Target, a DUF6950 family protein from Endozoicomonas (possibly one domain of it): MRNHNWHVDLAHFIEERRHRPFVWGEHDCCLFCADAAVLTCGTDPAEPYRGRYDDEPGAWQALKDYGDGTIAGAWSKCFDEIEVRQIQRGDVCLFEANPAAELPQARHACALSFGSRLWVVTPGDGGLRTLPLSSAVKAWRVE

Starting binder, a 113-residue nanobody numbered sequentially along its chain: QVQLQESGGGLVQPGGSLRLSCAASGTTYRLVSAGWYRQAPGKERELVASIYSGGNTKYAESVEGRFTISRDNVKNTLYLQMNSLKPEDTAMYYCRDKITNSWGQGTQVTVSS

Folding the sequences together gives this model.
Amino acid sequence: MRNHNWHVDLAHFIEERRHRPFVWGEHDCCLFCADAAVLTCGTDPAEPYRGRYDDEPGAWQALKDYGDGTIAGAWSKCFDEIEVRQIQRGDVCLFEANPAAELPQARHACALSFGSRLWVVTPGDGGLRTLPLSSAVKAWRVE
Amino acid sequence: QVQLQESGGGLVQPGGSLRLSCAASGTTYRLVSAGWYRQAPGKERELVASIYSGGNTKYAESVEGRFTISRDNVKNTLYLQMNSLKPEDTAMYYCRDKITNSWGQGTQVTVSS
């Protein structure tokens, strides 16, 4: 169940994060979305993984060590999957970020739905980016 | 927004102990990724200890074995137990909620003979 002021809280959260640089294990695509879920409904899909990694190989190892090896599994453990056309503000999805990645689980990244866009933390120097909602390939109702 | 208030600082002799508290209000009910930081005069603020939602912790090398971070989720309060204090631990100590990037106003710890 979402907090009473969740939409105001999410707006402030996105603005505070807008220019924050990507850091594995602190501010990455999955932790950004998990932080949003904690803020909106108090549920933490990243609970088993926080503090367990500080680089990309470590992130994938943590998924195997503390979960089922997939980002989707972490989200499905906490929330119901929905069809991508049902995405609403505050929901989380996967999009195809790196289709050429050797590891299948590394081909997708998390995004947060807000303001009719998907919000994404990607590696690089530039803070949050947005993508159209049509980029989503798998989604969960965050409530 | 999250409001954080530190307490428990003070003047203590080398080898002594203090327990800092950080009370959180206005948050989503749980400090998920949180920590204690300190800043000595003329130095940059540095991480002292972190605690995560699963209960695991990390410590700065300079305090490991002497300091213990903990959390009471019912009271929504973060603690730092500081043992075997040294003059080098003298600093203003701050708590931080990493989700909202909220900071307390700090509590002074002074270790002197």
């Amino acid at each position: 169940m979402r907090n009473h002021n969740w939409h105001v809280d999410l707006a402030h959260f996105i603005e505070e994060r807008r220019h924050r640089p990507f850091v594995w294990g602190e501010h990455d695509c999955c932790l950004f979305c998990a932080d949003a879920a904690v803020l909106t409904c108090g549920t933490d899909p990243a609970e088993p993984y926080r503090g367990r990694y500080d680089d990309e190989p470590g992130a994938w190892q943590a998924l195997k060590d503390y979960g089922d090896g997939t980002i989707a599994g972490a989200w499905s453990k906490c929330f119901d999957e929905i069809e991508v056309r049902q995405i609403q503000r505050g929901d989380v999805c996967l999009f195809e970020a790196n289709p050429a990645a050797e590891l299948p689980q590394a081909r997708h990244a998390c995004a947060l739905s807000f303001g009719s866009r998907l919000w994404v933390v990607t590696p690089g120097d530039g803070g949050l980016r947005t993508l159209p909602l049509s980029s989503a390939v798998k989604a969960w109702r965050v409530e | 927004q999250v409001q954080l208030q530190e307490s428990g600082g003070g003047l203590v002799q080398p080898g002594g102990s203090l327990r800092l508290s950080c009370a959180a209000s206005g948050t989503t009910y749980r400090l998920v990724s949180a920590g204690w930081y300190r800043q000595a005069p003329g130095k940059e603020r540095e991480l002292v200890a972190s605690i995560y939602s699963g209960g695991n912790t990390k410590y700065a090398e300079s305090v490991e074995g002497r300091f213990t971070i903990s959390r009471d989720n019912v009271k929504n309060t973060l603690y730092l137990q500081m043992n075997s204090l040294k003059p080098e631990d003298t600093a203003m100590y701050y708590c931080r909620d990493k989700i909202t990037n909220s900071w307390g106003q700090g509590t002074q710890v002074t270790v002197s003979s």

The site on the target spans helices and loops. The helices supply the charged Glu16, Arg17 and Asp35 and the hydrophobic Val38 and Leu39, while the loops supply Arg20, Gly42, Asp44, Arg50, Gly51 and Arg52.

The binder starts with its CDR1 Val32 against target Val38, and its CDR2 along target Asp44 and Arg50 to Arg52. In CDR3, Asn101 hydrogen-bonds to target Glu16, Lys98 and Ile99 make backbone hydrogen bonds with target Arg17, and Arg96 sits near the like-charged target Arg20.

All structures and binding effects here are computed, not measured. Each mutant is compared with the baseline, the best design up to that point.

## Asn56 to Arg

The asparagine 56 to arginine mutant, in CDR2, is predicted to behave as a compromised binder. Like the asparagine, the arginine hydrogen-bonds to the backbone of target Arg50 and lies against target Arg52, but it brings a positive charge close to the latter. Repulsion plausibly outweighs the packing gained elsewhere, by binder Ser53 on target Asp44 and binder Ile99 on target Val38 and Leu39.

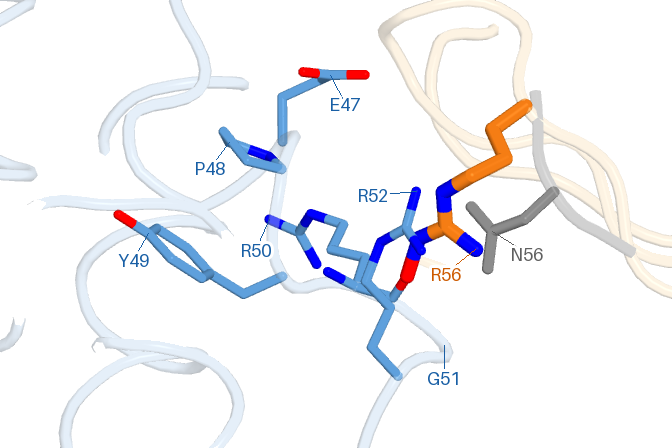
Asparagine 56 to arginine near target Arg50, Gly51 and Arg52, with the old side chain gray, the new one orange and target residues blue. The close-ups each come from a single predicted structure, whose polar contacts are dashed; a bond that most other predictions lack is treated as absent in the text.

## Tyr52 to Val

Mutating tyrosine 52 to valine, also in CDR2, destabilizes the modelled complex. The tyrosine rests on target Arg50 and Gly51, whereas valine reaches only Arg50. Glycine leaves the backbone exposed for a flat ring to lie on, and a short, branched side chain probably cannot cover that surface.

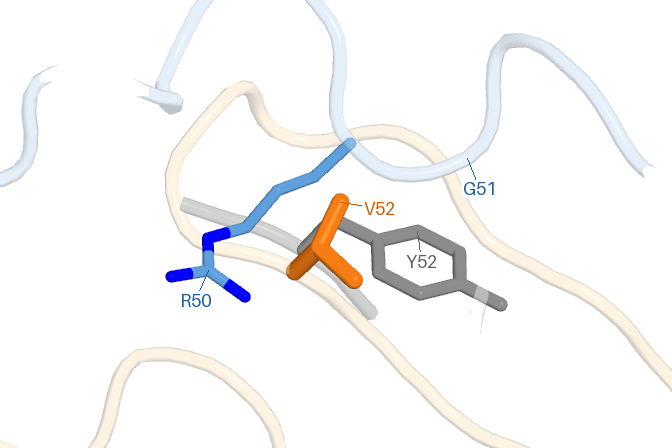
Tyrosine 52 to valine, with target Arg50 and Gly51.

## Ser53 to Leu

Against the baseline, the serine 53 to leucine mutant loses heavily on predicted affinity. This CDR2 serine hydrogen-bonds to target Asp44, which leucine's larger, nonpolar side chain cannot do. The mutant has no reliable modelled placement, so blaming the missing hydroxyl or the added bulk is an inference.

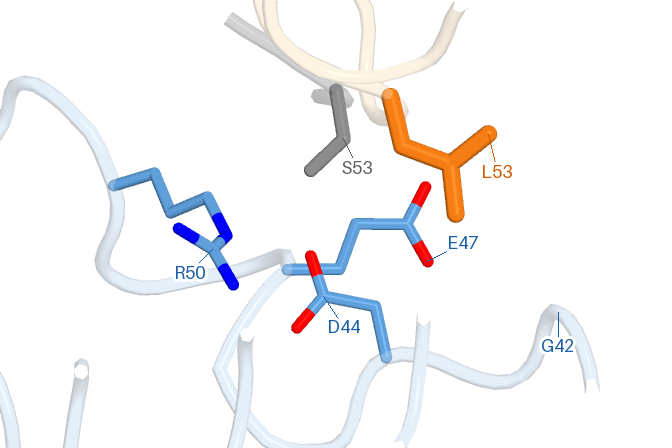
Serine 53 to leucine, with target Gly42, Asp44, Glu47 and Arg50.

## Ser53 to Asp

Serine 53 to aspartate, placed in the baseline, appears highly unfavorable to predicted binding. Again the binder's position is uncertain. Aspartate would replace a hydrogen-bond donor with a negative charge facing target Asp44. Together with the leucine result, this suggests a need for a small, neutral donor.

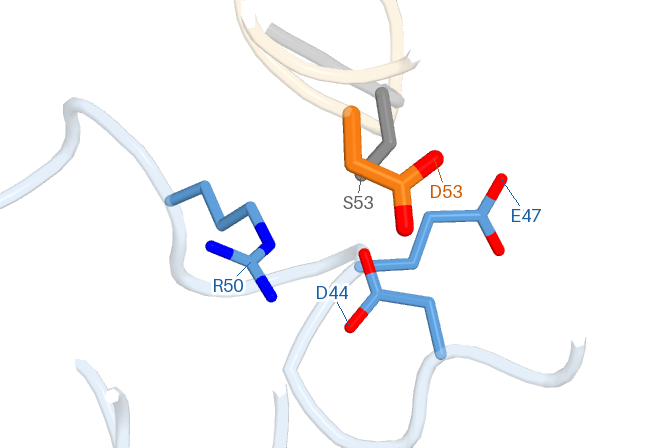
Serine 53 to aspartate, laid onto the earlier design's pose, with target Asp44, Glu47 and Arg50.

## Tyr52 to Asn

In the tyrosine 52 to asparagine mutant, the binder's predicted hold on the target is much weaker. No dependable binding geometry emerges. A small amide presumably cannot replace the ring's broad contact with target Arg50 and Gly51.

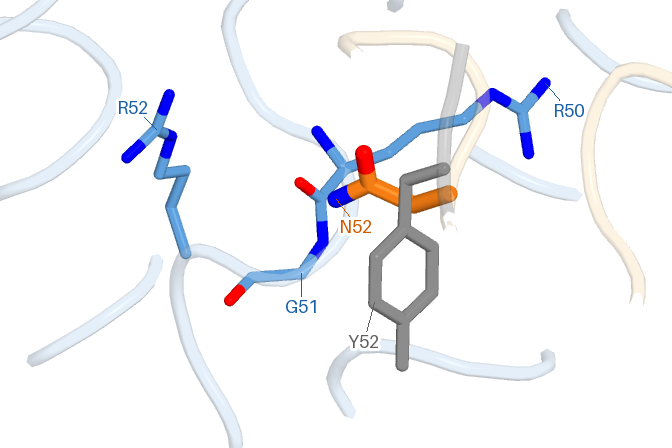
Tyrosine 52 to asparagine, laid onto the earlier design's pose, with target Arg50, Gly51 and Arg52.

## Arg30 to Thr

The complex with the binder bearing arginine 30 to threonine, in CDR1, is predicted to be tighter than the baseline's. The arginine only grazes target Gly42, and the threonine makes no lasting contact. However, neighboring binder Tyr29 now settles against target Cys41 and Gly42 and hydrogen-bonds to the Cys41 backbone. The benefit seems indirect, with the shorter side chain perhaps letting the loop seat better. Thr30 joins the baseline.

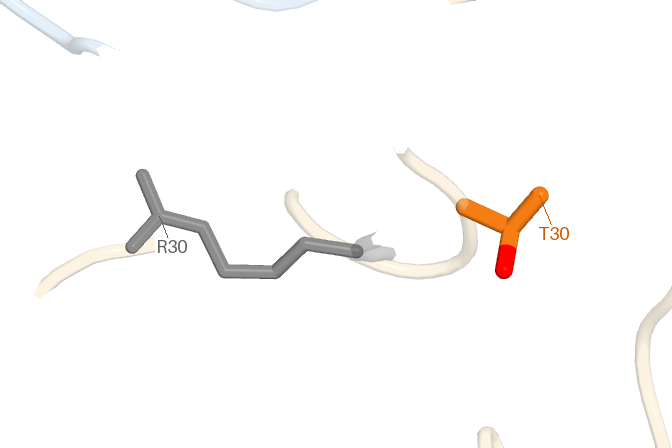
Arginine 30 to threonine, with the old binder laid onto the new pose and no target residue close enough to draw.

## Lys58 to His

The lysine 58 to histidine mutant, in CDR2, behaves as an improved binder in the prediction. The lysine lies against target Gly51, while the histidine has no persistent partner, and binder Tyr52 loses a hydrogen bond it makes to target Glu26 in the baseline. These losses do not explain the gain, though removing a positive charge near the target's arginine-bearing loop may help. His58 is carried forward.

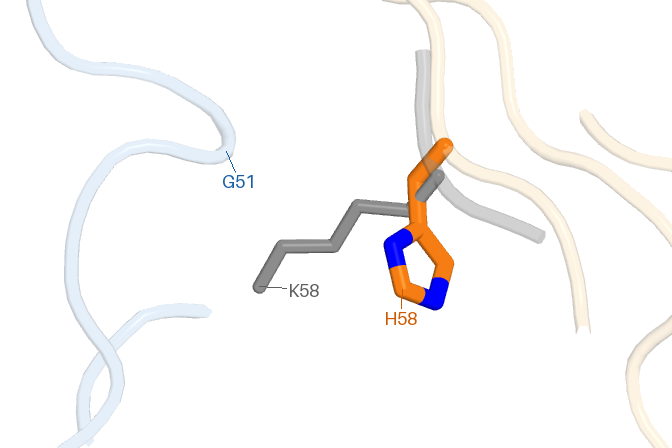
Lysine 58 to histidine, with target Gly51.

## Tyr52 to Asp

Changing tyrosine 52 to aspartate is predicted to destabilize the complex. A negative charge might seem suited to target Arg50, but the aspartate only brushes it and gives up the ring's contact with target Gly51. Binder Asn56 also loses its hydrogen bond to the Arg50 backbone. A new one from binder Thr27 to target Asp9 apparently does not compensate.

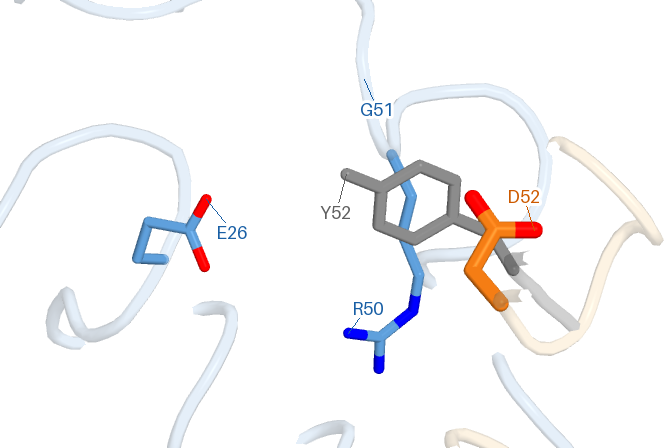
Tyrosine 52 to aspartate, with target Glu26, Arg50 and Gly51.

## Tyr29 to Trp

The tyrosine 29 to tryptophan mutant, in CDR1, roughly ties with the baseline on predicted affinity. Tryptophan keeps contact with target Cys41 and Gly42, trades Thr40 for Val38, and lacks the hydrogen bond to the Cys41 backbone. Binder Ile99 gains packing on target Val38 and Leu39. The added nonpolar contact may balance the lost bond, and Tyr29 stays.

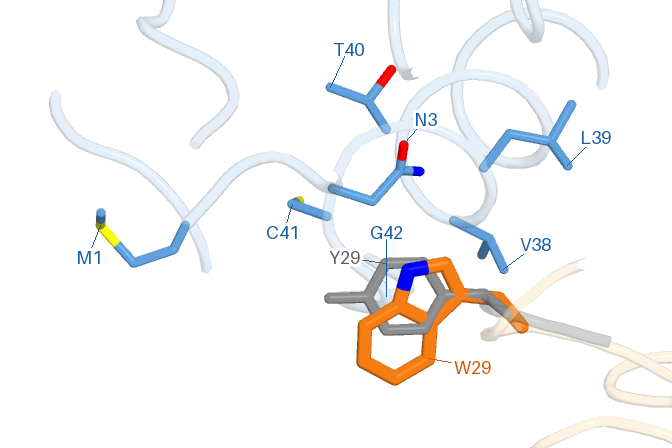
Tyrosine 29 to tryptophan, with target Val38, Thr40, Cys41 and Gly42.

## Thr100 to Tyr

In the model, threonine 100 to tyrosine, in CDR3, seems unfavorable to binding. The threonine only skims target Glu16 and Leu39. Tyrosine sits against Leu39, and binder Ile99 gains contact with target Val38 and Leu39, but binder Tyr29 loses its packing on target Thr40 and Cys41 and its hydrogen bond. Extra bulk in CDR3 may come at the expense of CDR1's fit.

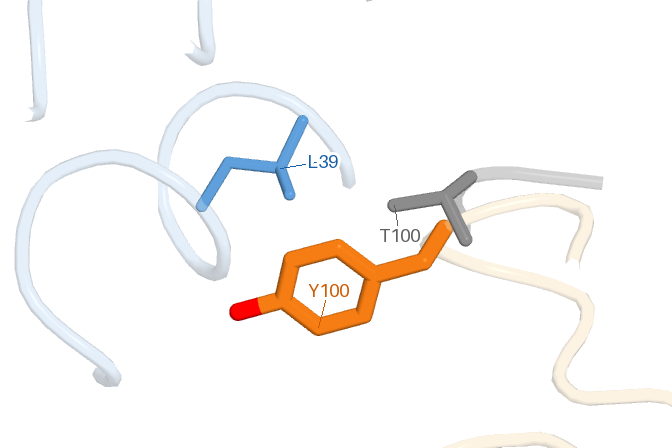
Threonine 100 to tyrosine, with target Leu39.

## Val32 to Ile

With valine 32 to isoleucine, in CDR1, the binder's computed hold on the target is essentially unchanged. Both branched hydrophobic side chains meet target Val38, and the extra carbon finds no new partner. The baseline keeps Val32.

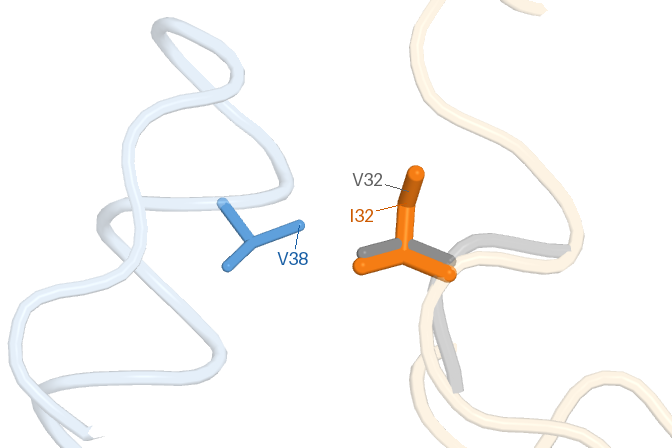
Valine 32 to isoleucine, with target Val38.

## Ser33 to Asp

The complex with the serine 33 to aspartate mutant, also in CDR1, is expected to be tighter than the baseline's. The serine has no stable target contact, whereas the aspartate forms a salt bridge with target Arg50. Binder Gln1, in the framework, also gains a hydrogen bond to target His12. The likely advantage is that an unused position now pairs with Arg50 while binder Tyr52 remains in place. Asp33 enters the baseline.

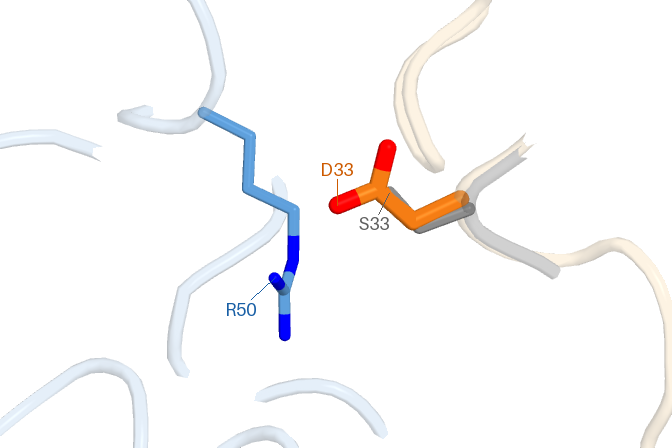
Serine 33 to aspartate, with target Arg50.

## Lys98 to Trp

The lysine 98 to tryptophan mutant, in CDR3, is modelled as a severely compromised binder. In the present baseline, the lysine makes only marginal contact with target Arg17 and Arg20, yet the mutant cannot be placed with confidence. Such light contacts do not explain the loss, although a bulky ring might disturb the loop's shape.

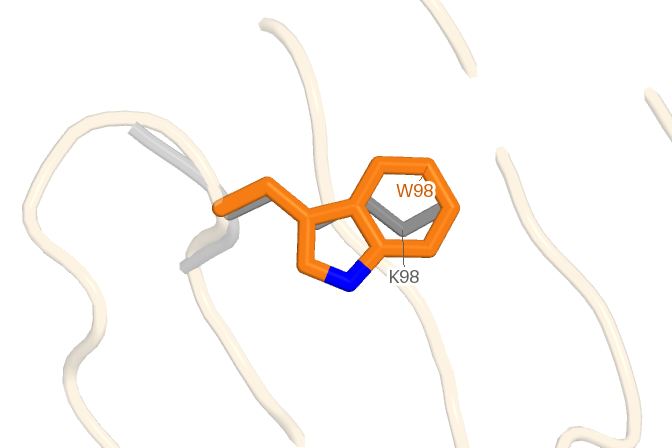
Lysine 98 to tryptophan, laid onto the earlier design's pose, with no target residue close enough to draw.

## Tyr52 to Glu

Mutating tyrosine 52 to glutamate sharply destabilizes the predicted complex. How this mutant would sit on the target is unresolved. Glutamate reaches farther than aspartate but likewise lacks a ring to cover target Arg50 and Gly51, suggesting that shape matters more here than opposite charge.

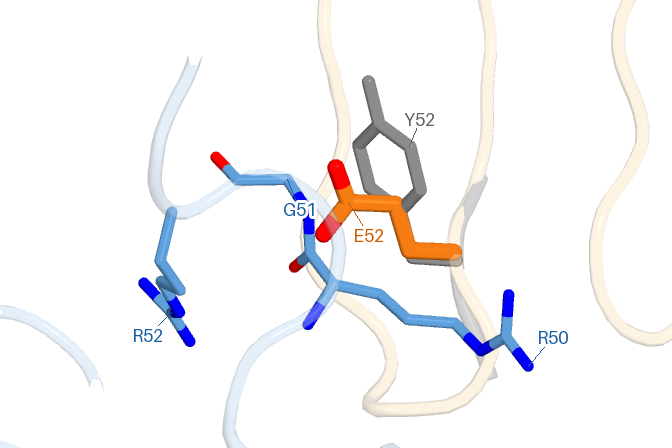
Tyrosine 52 to glutamate, laid onto the earlier design's pose, with target Arg50, Gly51 and Arg52.

## Asn56 to Ser

Against the baseline, the asparagine 56 to serine mutant loses by a wide margin on computed affinity. The hydrogen bond to the target Arg50 backbone and the packing on target Arg52 both disappear, leaving a faint touch on Arg50. Serine is probably too short, while the earlier arginine has the reach but an unsuitable charge.

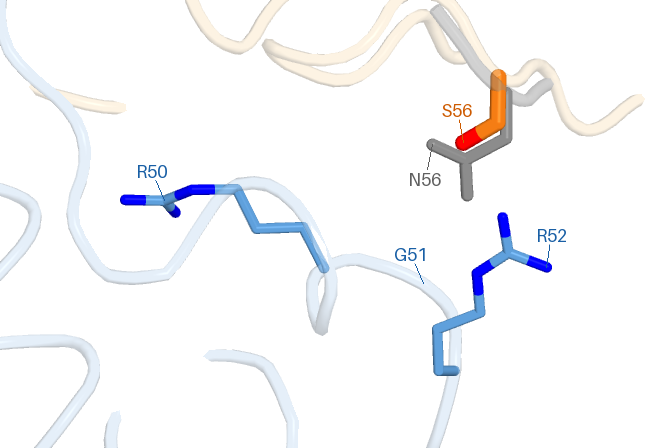
Asparagine 56 to serine, with target Arg50, Gly51 and Arg52.

## Tyr29 to Glu

Tyrosine 29 to glutamate looks strongly unfavorable to modelled binding. The baseline tyrosine by now nestles against target Asn3, Thr40, Cys41 and Gly42 and hydrogen-bonds to the Cys41 backbone. The mutant yields no trustworthy arrangement, plausibly because a carboxylate is a poor substitute for a ring on this uncharged patch.

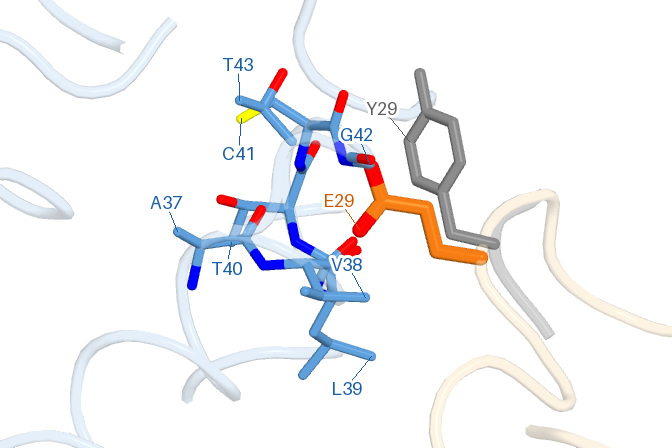
Tyrosine 29 to glutamate, laid onto the earlier design's pose, with target Thr40, Cys41 and Gly42.

## Lys98 to Arg

In the lysine 98 to arginine mutant, the predicted hold on the target is about the same. Arginine, like lysine, sits at the fringe of target Arg17 and Arg20. A flexible, positive side chain seems tolerated where tryptophan is not, and Lys98 is retained.

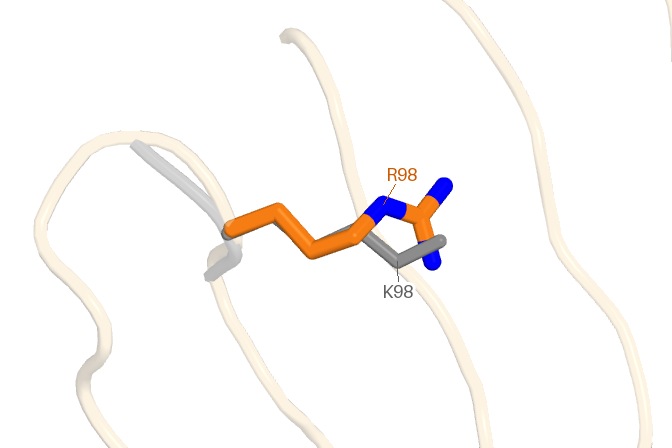
Lysine 98 to arginine, with no target residue close enough to draw.

## Tyr29 to Arg

The complex with the binder bearing tyrosine 29 to arginine is predicted to be looser than the baseline's. Arginine leans on target Leu39, giving up the tyrosine's hydrogen bond and its contacts with target Asn3, Thr40, Cys41 and Gly42. Binder Ser53 gains contact with target Glu47, apparently too little to compensate. With either charge unfavorable and tryptophan tolerated, this position seems to prefer an aromatic ring.

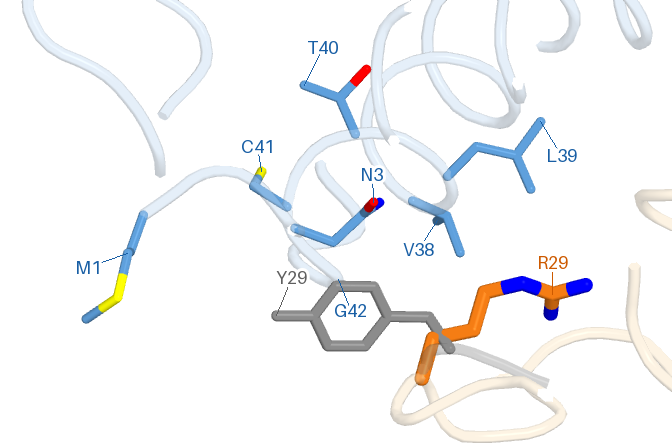
Tyrosine 29 to arginine, with target Asn3, Leu39, Thr40, Cys41 and Gly42.

## The resulting design

The best design carries arginine 30 to threonine, serine 33 to aspartate and lysine 58 to histidine. It is predicted to bind far better than the starting nanobody, and its interface is modelled with confidence.

Final sequence: QVQLQESGGGLVQPGGSLRLSCAASGTTYTLVDAGWYRQAPGKERELVASIYSGGNTHYAESVEGRFTISRDNVKNTLYLQMNSLKPEDTAMYYCRDKITNSWGQGTQVTVSS

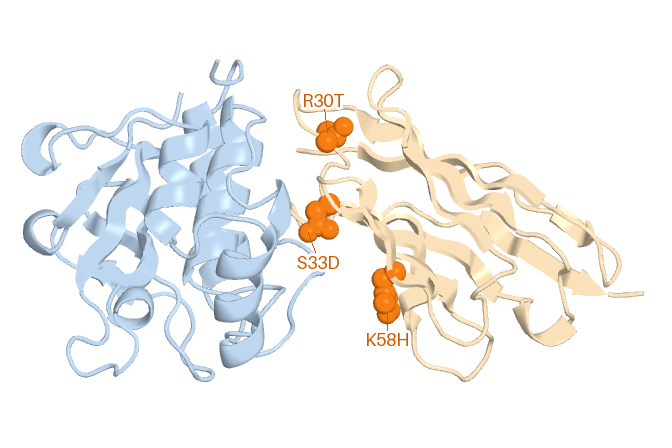
The whole final complex, with the target pale blue, the binder pale orange and the side chains that differ from the start as orange spheres.

## What the target wants

Around the target's Arg50 to Arg52 loop, the predictions favor a tyrosine ring at binder position 52, a neutral amide at 56 to reach the Arg50 backbone, and an aspartate at 33 to pair with the Arg50 side chain. They disfavor trading that ring for an acid or a smaller neutral residue, and putting arginine or serine at 56. Facing target Asp44, binder position 53 does best with serine's small hydroxyl, and poorly with hydrophobic bulk or negative charge.

On the target's Val38 to Gly42 stretch, the predictions favor an uncharged aromatic at binder position 29 and either valine or isoleucine at 32. Threonine at 30 and histidine at 58 are preferred over the original long, positive side chains, though neither holds the target directly.

In the modelled CDR3, binder Ile99 engages target Arg17, Asp35 and Val38, and binder Asn101 engages target Glu16. Neither has been varied, nor has binder Arg96, which remains near the like-charged target Arg20. Within this loop, the predictions favor lysine or arginine at 98 and threonine at 100, and argue against a large aromatic at either position.